# Minibinder variants against the ferric uptake regulation protein

An exposed helical tyrosine marks the binding site on the ferric uptake regulation protein of Pseudomonadota, an iron-responsive transcriptional regulator. Near it lie a second tyrosine, a leucine, two consecutive prolines and several polar residues. All structures and outcomes here are computed, and none is measured.

Target sequence: MTAHHHHHQEALLHAEALCTARGVRLTPLRRRVLELVQSRTEAVKAYDLLAQLSTEDHAAKPPTVYRALDFLLEQGLIHRVDSLNAFVGCNHPDTPHAAHLLLCARCGRVEELQSDAVDATIAKAVAATGFVARHARLEVQGLCAACAAAIQDD

Starting binder, 90 residues: GVEFEDLKRVMVKYIDDPAALLEKGVEFLRENLKDKGITKDDAEGYTRYMMDLVEAYRDQAKKEGREVLTDEEYREIYNMLMNKLKNYGQ

This is the structural model for those sequences.
């Protein structure tokens, strides 16, 4: 028995409740795609999702899987990691937010960074140019705390 | 019936030539999915899949110290594919 399995089910039930409150449907395929993305700490490629789904009883094809990913992005249930062309689960799906991402180059872990100070700094710098920003997100590549500590012990 | 598996076989055959890979992939879709009433949304989904495989190939080549497509060449191929598939079924 693993706590990971129970936590995973709670996150999916939460996503179902959010979709119901928003008046949208978390179909079985959408739920399964979300589950696969949430089950990993590293970002997941669409073609890896397709490979896994094609071995299951749910015969998934590219159009249906990409539409499911688009839905999950629209609902804020996952984030796209632009630099990797991959996806991660959202830790704070209840509220819209700029999801800045920290990417570990060693283990592939992706972490969310929420910072009003970063958001304000970006907004101020952009406003000074006269550019009208509609969306902004940072991706920071480096080492997570665990990998950084492991290198210092070597 | 197993068009996705057949498409994968075509893509693997041309994996070392991304432009041919995309051309043959589109050709395969036009010849094998025409009678199934492919929609614009379906064509977009297959195109996204093919472009994702090409990008995976580019990423692997870069790790091996090879350059296989510039960003401009990639965008040109994508635009060509979308235009060809946009008119499919007209």
């Amino acid at each position: 028995m693993t706590a990971h399995h129970h936590h995973h089910q709670e996150a999916l039930l939460h996503a179902e409740a959010l979709c119901t409150a928003r008046g949208v449907r978390l179909t079985p395929l959408r739920r399964r795609v979300l589950e696969l993305v949430q089950s990993r700490t590293e970002a997941v490629k669409a073609y890896d999702l397709l490979a896994q789904l094609s071995t299951e009883d749910h015969a998934a094809k590219p159009p249906t899987v990409y539409r499911a990913l688009d839905f999950l992005l629209e609902q804020g249930l996952i984030h796209r990691v632009d630099s990797l062309n991959a996806f991660v689960g959202c830790n704070h799906p209840d509220t819209p937010h700029a999801a800045h991402l920290l990417l570990c180059a060693r283990c592939g872990r992706v972490e969310e960074l929420q910072s009003d100070a970063v958001d304000a700094t970006i907004a101020k710098a952009v406003a000074a140019t006269g550019f009208v920003a509609r969306h902004a997100r940072l991706e920071v590549q480096g080492l997570c705390a665990a990998c950084a500590a492991a290198i210092q012990d070597d | 019936g197993v068009e996705f598996e057949d498409l994968k076989r075509v893509m693997v055959k041309y994996i070392d030539d991304p432009a041919a890979l995309l051309e043959k992939g589109v050709e395969f879709l036009r010849e094998n999915l025409k009678d199934k009433g492919i929609t614009k949304d379906d064509a977009e989904g297959y195109t996204r899949y093919m472009m994702d495989l090409v990008e995976a190939y580019r990423d692997q080549a870069k790790k091996e110290g090879r350059e296989v497509l510039t960003d401009e060449e990639y965008r040109e191929i994508y635009n060509m594919l979308m235009n060809k598939l946009k008119n499919y079924g007209q």

The binder faces this tyrosine, target Tyr66, with its third helix. Each trial mutates the running best, initially the starting binder, and mutations carry forward only where stated.

## Trial 1

Aspartate 42 changes to histidine and leucine 53 to phenylalanine, both in helix 3. Binder Asp42 rests on target Pro63 and forms a salt bridge with Arg67, while binder Leu53 contacts target Tyr47. Against the running best, predicted binding is far weaker. No reliable pose emerges, perhaps owing to lost charge pairing or added bulk.

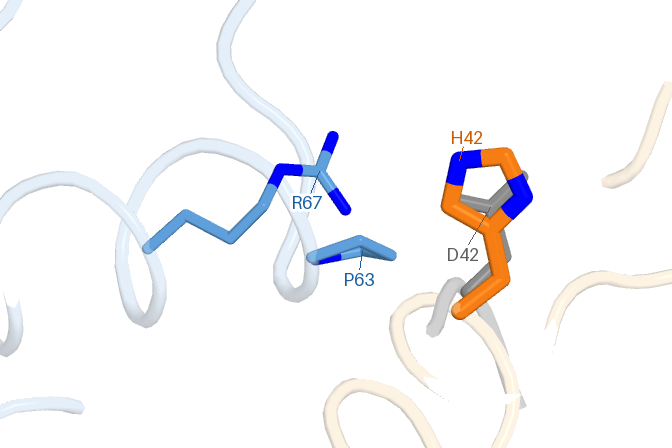
Aspartate 42 to histidine, overlaid on the earlier pose, with the old side chain gray, the new one orange, and target Pro63 and Arg67 blue. Only one of the repeated predictions is pictured each time, with dashes for its possible hydrogen bonds; the text follows the consensus of the predictions, so the two can differ.

## Trial 2

Arginine 48 and aspartate 52, in helix 3, both change to glutamate. The arginine lies against target Tyr66 and pairs with Asp70, and the aspartate hydrogen-bonds to target Tyr66 and Asn85. With these mutations, the binder is expected to bind much less tightly. Its placement is uncertain, but binder Glu48 plausibly repels target Asp70.

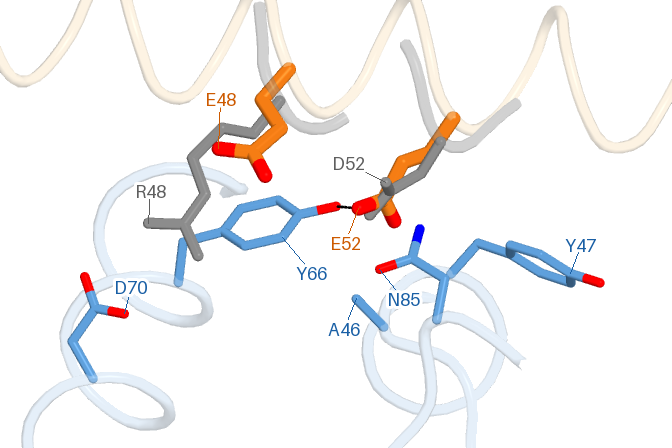
Arginine 48 and aspartate 52 to glutamate, with target Tyr66, Asp70 and Asn85.

## Trial 3

Glycine 1 changes to aspartate, tyrosine 46 to histidine and aspartate 59 to alanine. The terminal glycine grazes target Lys61; in helix 3, the tyrosine covers target Pro62 and Pro63, and the aspartate brushes target Lys45. The combination is a large predicted gain for binding, and all three carry forward.

Binder His46 keeps both proline contacts, while Asp1 and Ala59 have no steady partner. Binder Lys84, in helix 4, now meets target Leu50 and Pro62 and hydrogen-bonds to Ser54. Binder Glu3 and Phe4 release target Lys61 and Pro62, respectively. The smaller ring may let helix 4 approach, although no mutation is tested alone.

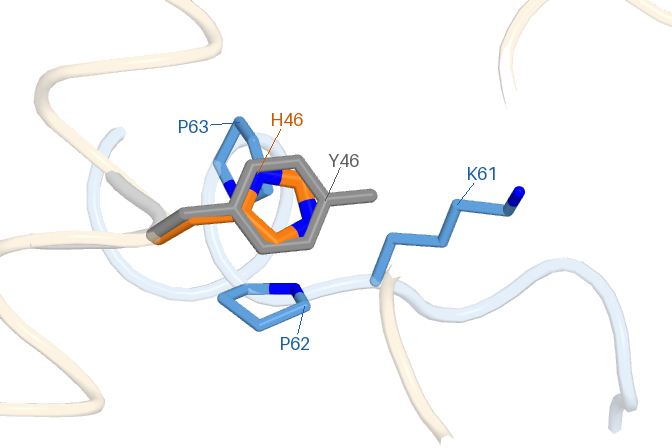
Tyrosine 46 to histidine, with target Lys61, Pro62 and Pro63.

## Trial 4

Aspartate 42, paired with target Arg67, changes to glycine, and leucine 53, now just grazing target Tyr47, to alanine. Relative to the running best, modelled binding is far weaker. The complex is poorly defined; glycine removes the charge and may also loosen helix 3.

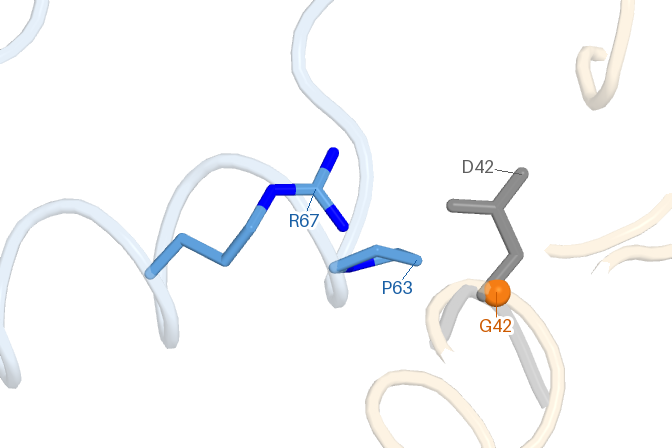
Aspartate 42 to glycine, overlaid on the earlier pose beside target Pro63 and Arg67.

## Trial 5

Arginine 48 changes to proline and aspartate 52 to serine. Between them, the original residues engage target Tyr47, Tyr66, Asp70 and Asn85. With this pair, the binder is expected to bind far less tightly. No dependable pose results. Proline probably distorts the helix, and serine may be too short to bridge two hydrogen-bond partners.

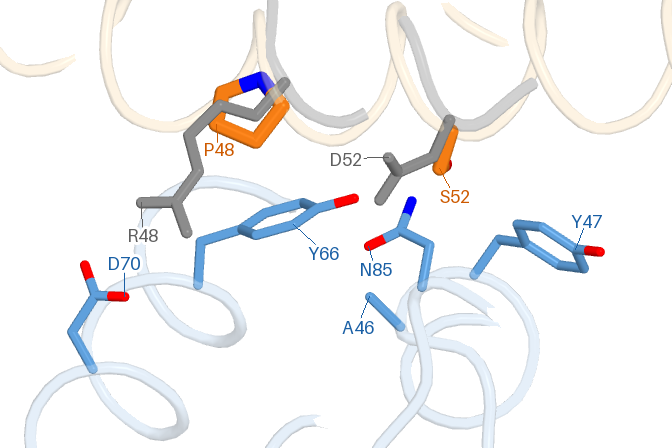
Arginine 48 to proline and aspartate 52 to serine, overlaid beside target Tyr66, Asp70 and Asn85.

## Trial 6

Glycine 45 changes to tryptophan and aspartate 52 to histidine. The glycine, in helix 3, skims target Pro62, Pro63 and Tyr66, and the aspartate bridges target Tyr66 and Asn85. The pair is a large computed loss for binding. New contacts cannot be assigned, but tryptophan may not fit where the helix passes so close.

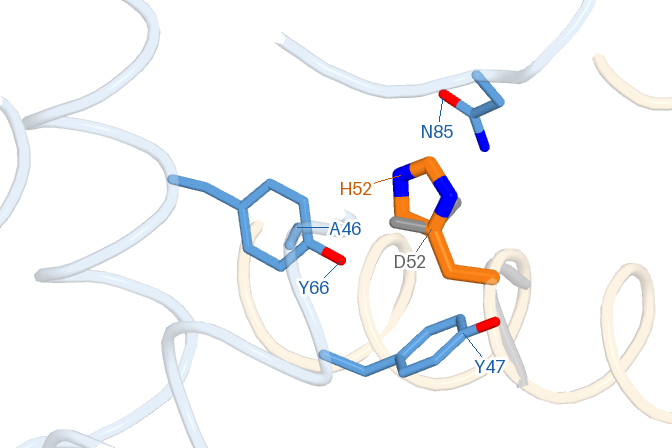
Aspartate 52 to histidine, overlaid beside target Tyr47, Tyr66 and Asn85.

## Trial 7

Glycine 45 changes to methionine, alanine 56 to serine and lysine 84 to asparagine. The glycine faces the target prolines, the alanine touches target Tyr47, and the lysine reaches target Leu50, Ser54 and Pro62. Against the running best, predicted binding is much weaker. The pose is unresolved; crowding at 45 or shorter reach at 84 could contribute.

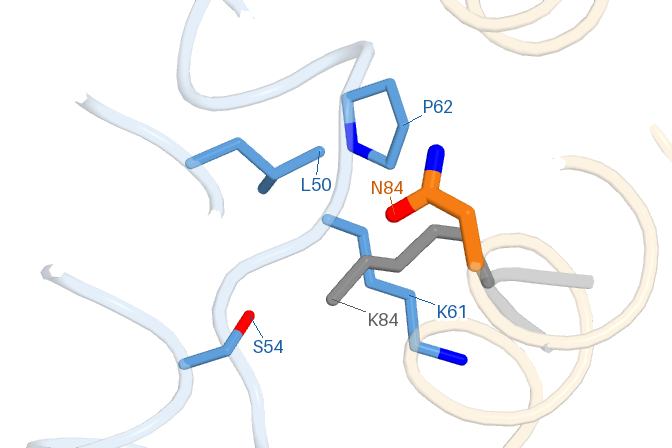
Lysine 84 to asparagine, overlaid beside target Leu50, Ser54 and Pro62.

## Trial 8

Aspartate 41 changes to proline, leucine 53 to aspartate and alanine 56 to isoleucine, all in helix 3. The first brushes target Pro63 and Arg67, and the others border target Tyr47. With these mutations, much looser binding is expected. The binder finds no convincing position, possibly because charge and branched bulk suit that aromatic surface poorly.

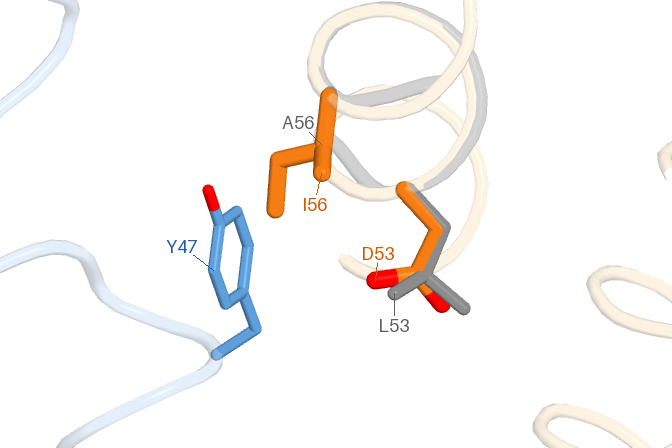
Leucine 53 to aspartate and alanine 56 to isoleucine, overlaid beside target Tyr47.

## Trial 9

Valine 54 changes to leucine and lysine 84 to tyrosine. The valine, in helix 3, has no steady target contact, whereas the lysine meets target Leu50, Ser54 and Pro62. Together they are a large predicted loss for binding. Neither new residue holds the target, and binder Phe4 returns to target Pro62. Altered packing within the binder may displace helix 4.

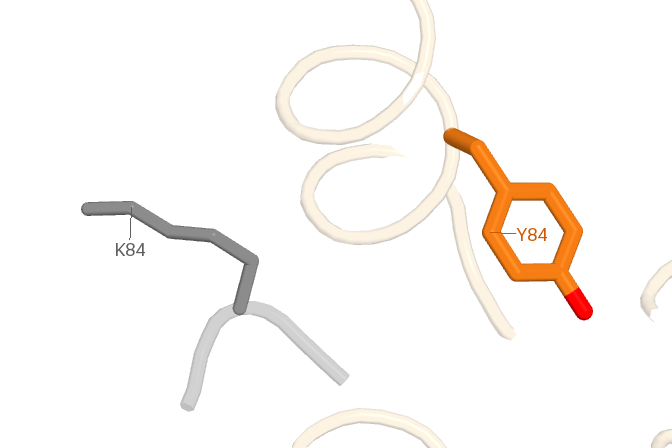
Lysine 84 to tyrosine, with the old binder overlaid on the new pose.

## Trial 10

Isoleucine 38, in a loop off the interface, changes to methionine, and lysine 84, against target Leu50, Ser54 and Pro62, to tyrosine. With these mutations, the binder is expected to bind more tightly, and both carry forward.

Binder Met38 makes no steady target contact. Binder Tyr84 lies across target Leu50, Lys61 and Pro62 and hydrogen-bonds to Ser54. A ring with a polar tip plausibly suits this mixed patch. The contrast with trial 9 suggests that leucine 54 hinders the arrangement, that methionine 38 assists it, or both.

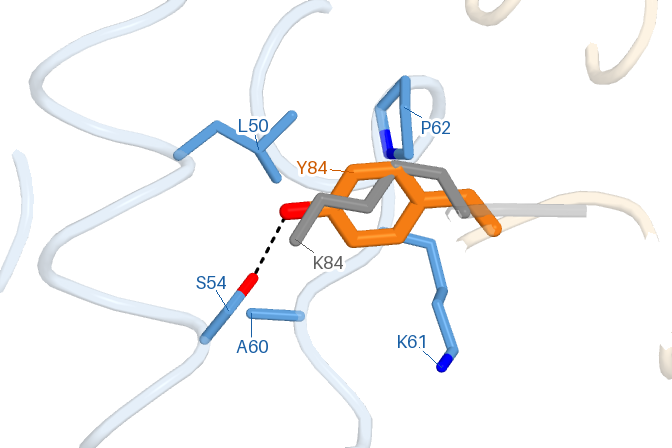
Lysine 84 to tyrosine, with target Leu50, Ser54, Lys61 and Pro62.

## Trial 11

Aspartate 41 changes to tyrosine, aspartate 42 to glutamate and aspartate 52 to phenylalanine. The first two face target Pro63 and Arg67, and the third contacts target Tyr47, Tyr66 and Asn85. Compared with the running best, computed binding is far weaker. No trustworthy pose remains, perhaps because phenylalanine cannot replace the aspartate's hydrogen bonds.

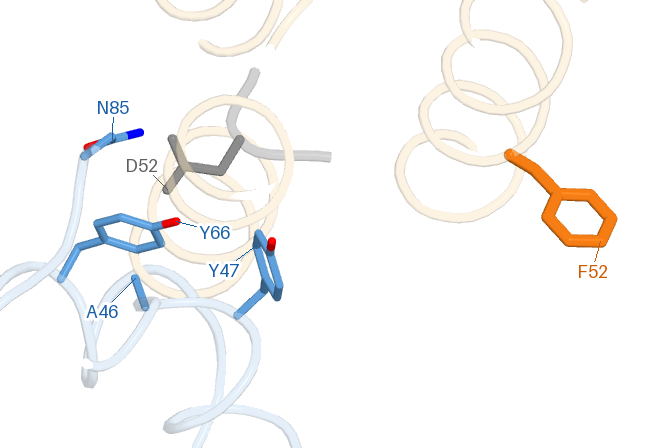
Aspartate 52 to phenylalanine, overlaid beside target Tyr47, Tyr66 and Asn85.

## Trial 12

Arginine 48 changes to proline, tyrosine 49 to glutamine and tyrosine 84 to alanine. The arginine pairs with target Asp70, binder Tyr49 nestles among target Tyr47, Leu50, Pro62 and Tyr66, and binder Tyr84 covers the adjoining patch. With all three, the binder is expected to bind much less tightly. Its placement is unclear; losing two rings while straining helix 3 probably undermines the interface.

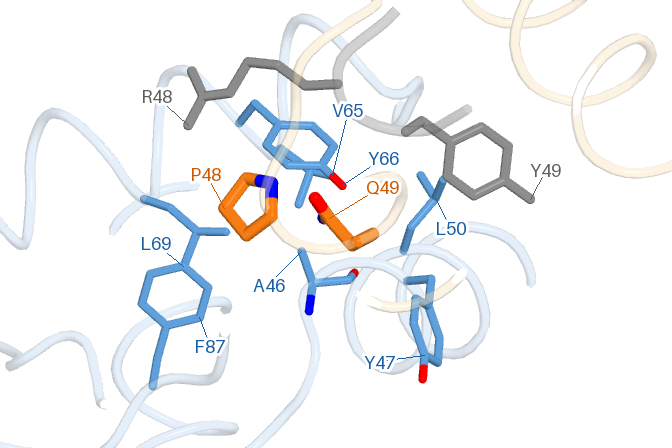
Arginine 48 to proline and tyrosine 49 to glutamine, overlaid beside target Tyr47, Leu50 and Tyr66.

## Trial 13

Histidine 46, on the target prolines, changes to isoleucine, and tyrosine 49, against both target tyrosines, to methionine. The pair is a large modelled loss for binding. The new contacts are uncertain, but hydrophobicity alone seems insufficient at one or both positions.

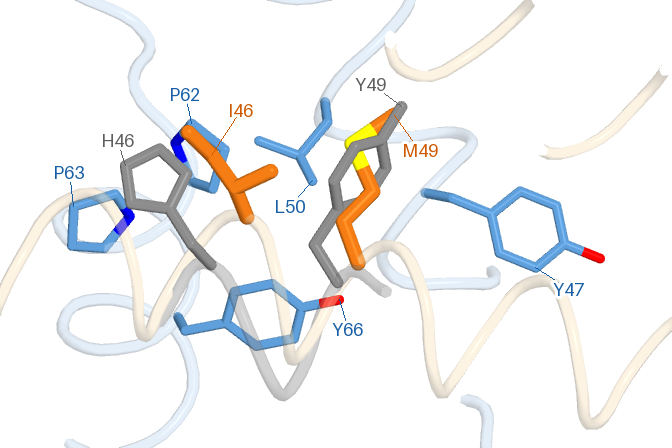
Histidine 46 to isoleucine and tyrosine 49 to methionine, with target Tyr47, Pro62, Pro63 and Tyr66.

## Trial 14

Glycine 45 changes to phenylalanine, histidine 46 to methionine and aspartate 52 to arginine. The first two adjoin the target prolines, and the aspartate links target Tyr66 and Asn85. Against the running best, predicted binding is far weaker. No clear pose forms, with crowding at 45 and charge reversal at 52 both plausible causes.

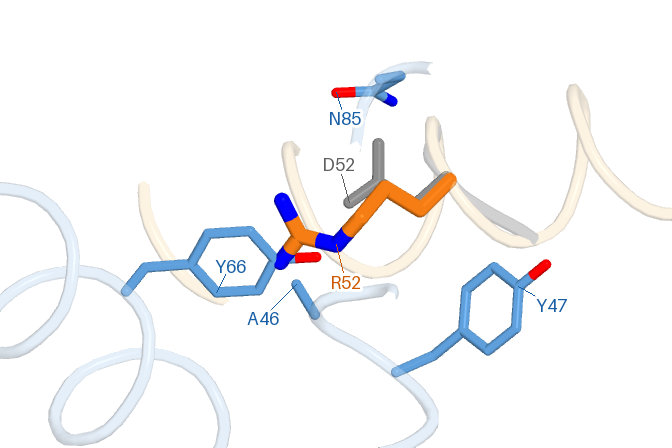
Aspartate 52 to arginine, overlaid beside target Tyr47, Tyr66 and Asn85.

## Trial 15

Histidine 46 changes to phenylalanine, arginine 48 to lysine and leucine 53 to alanine. On the target, the histidine touches both prolines, the arginine Tyr66 and Asp70, and the leucine Tyr47. With these mutations, much looser binding is expected.

Most packing persists, and binder Glu55 gains a salt bridge to target Lys45. Binder Lys48 makes a backbone hydrogen bond with target Tyr66 but does not pair with Asp70, and binder Tyr49 leaves target Tyr66. Positive charge alone may not replace arginine's reach.

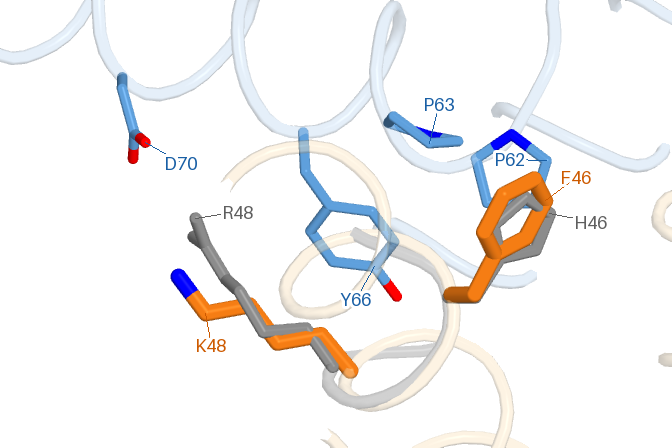
Histidine 46 to phenylalanine and arginine 48 to lysine, with target Pro62, Pro63, Tyr66 and Asp70.

## Trial 16

Histidine 46 changes to tyrosine, valine 54 to leucine and methionine 80, in helix 4, to lysine. Only the histidine steadily touches the target, at Pro62 and Pro63. The combination is a predicted loss for binding.

Binder Tyr46 keeps both prolines and Phe4 regains target Pro62, but binder Tyr84 loses target Leu50, Ser54 and Lys61. The resemblance to trial 9 casts suspicion on leucine 54, although the other mutations may contribute.

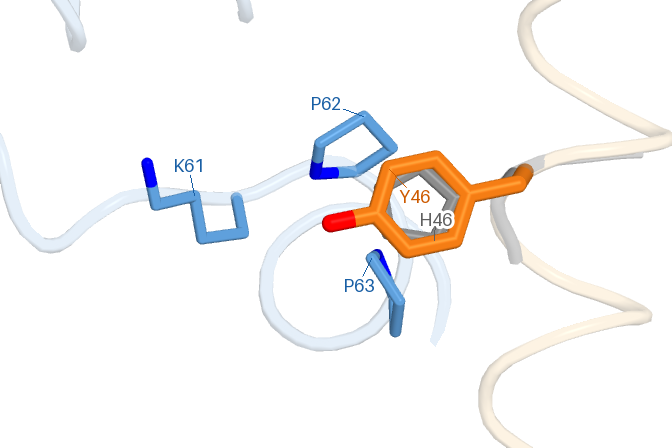
Histidine 46 to tyrosine, with target Lys61, Pro62 and Pro63.

## Trial 17

Histidine 46, on the target prolines, changes to asparagine, and aspartate 52, hydrogen-bonded to target Tyr66 and Asn85, to alanine. Relative to the running best, modelled binding is much weaker. The binder cannot be placed reliably, perhaps reflecting the missing ring, the missing carboxylate or both.

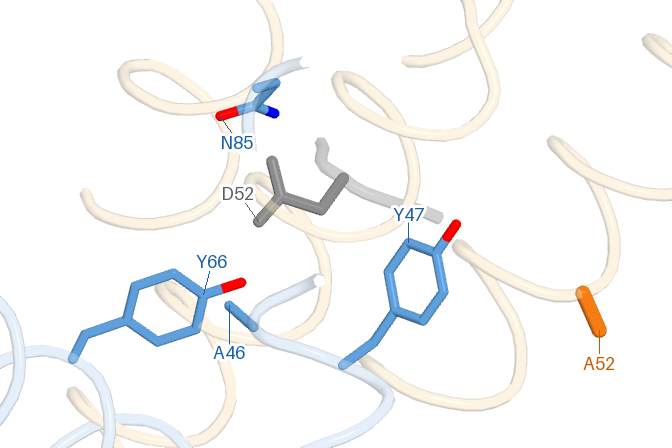
Aspartate 52 to alanine, overlaid beside target Tyr47, Tyr66 and Asn85.

## The overall best design

The trial 10 design is best overall, with predicted binding far stronger than at the start. It carries glycine 1 to aspartate, isoleucine 38 to methionine, tyrosine 46 to histidine, aspartate 59 to alanine and lysine 84 to tyrosine.

Final sequence: DVEFEDLKRVMVKYIDDPAALLEKGVEFLRENLKDKGMTKDDAEGHTRYMMDLVEAYRAQAKKEGREVLTDEEYREIYNMLMNYLKNYGQ

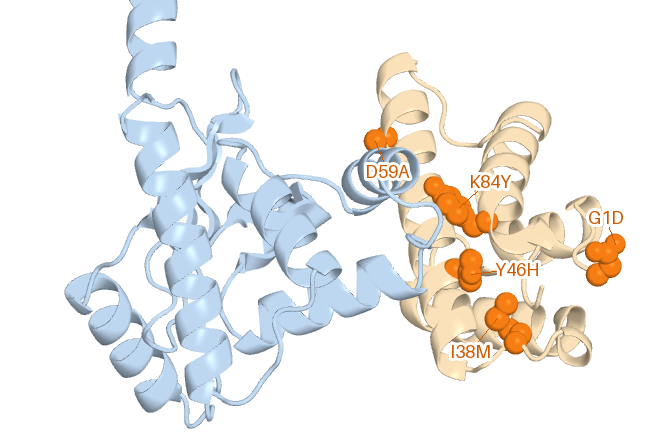
The final complex, with the target pale blue, the binder pale orange and side chains that differ from the start as orange spheres.

## What this target wants from a binder

The predictions favor a helix that combines ring packing with well-placed charges. Binder Asp42 and Arg48 pair with target Arg67 and Asp70, respectively. Binder Asp52 hydrogen-bonds to target Tyr66 and Asn85, and binder Glu55 also reaches that asparagine. Binder His46 covers the prolines, Tyr49 fills the hydrophobic center, and nonpolar Leu53 and Ala56 meet target Tyr47. From helix 4, binder Tyr84 adds packing and a hydrogen bond to target Ser54.

Because every trial combines mutations, individual preferences remain inferences. The predictions disfavor replacing binder Asp42, Arg48, Tyr49 or Asp52, adding bulk at Gly45, placing leucine at 54, and putting proline in helix 3.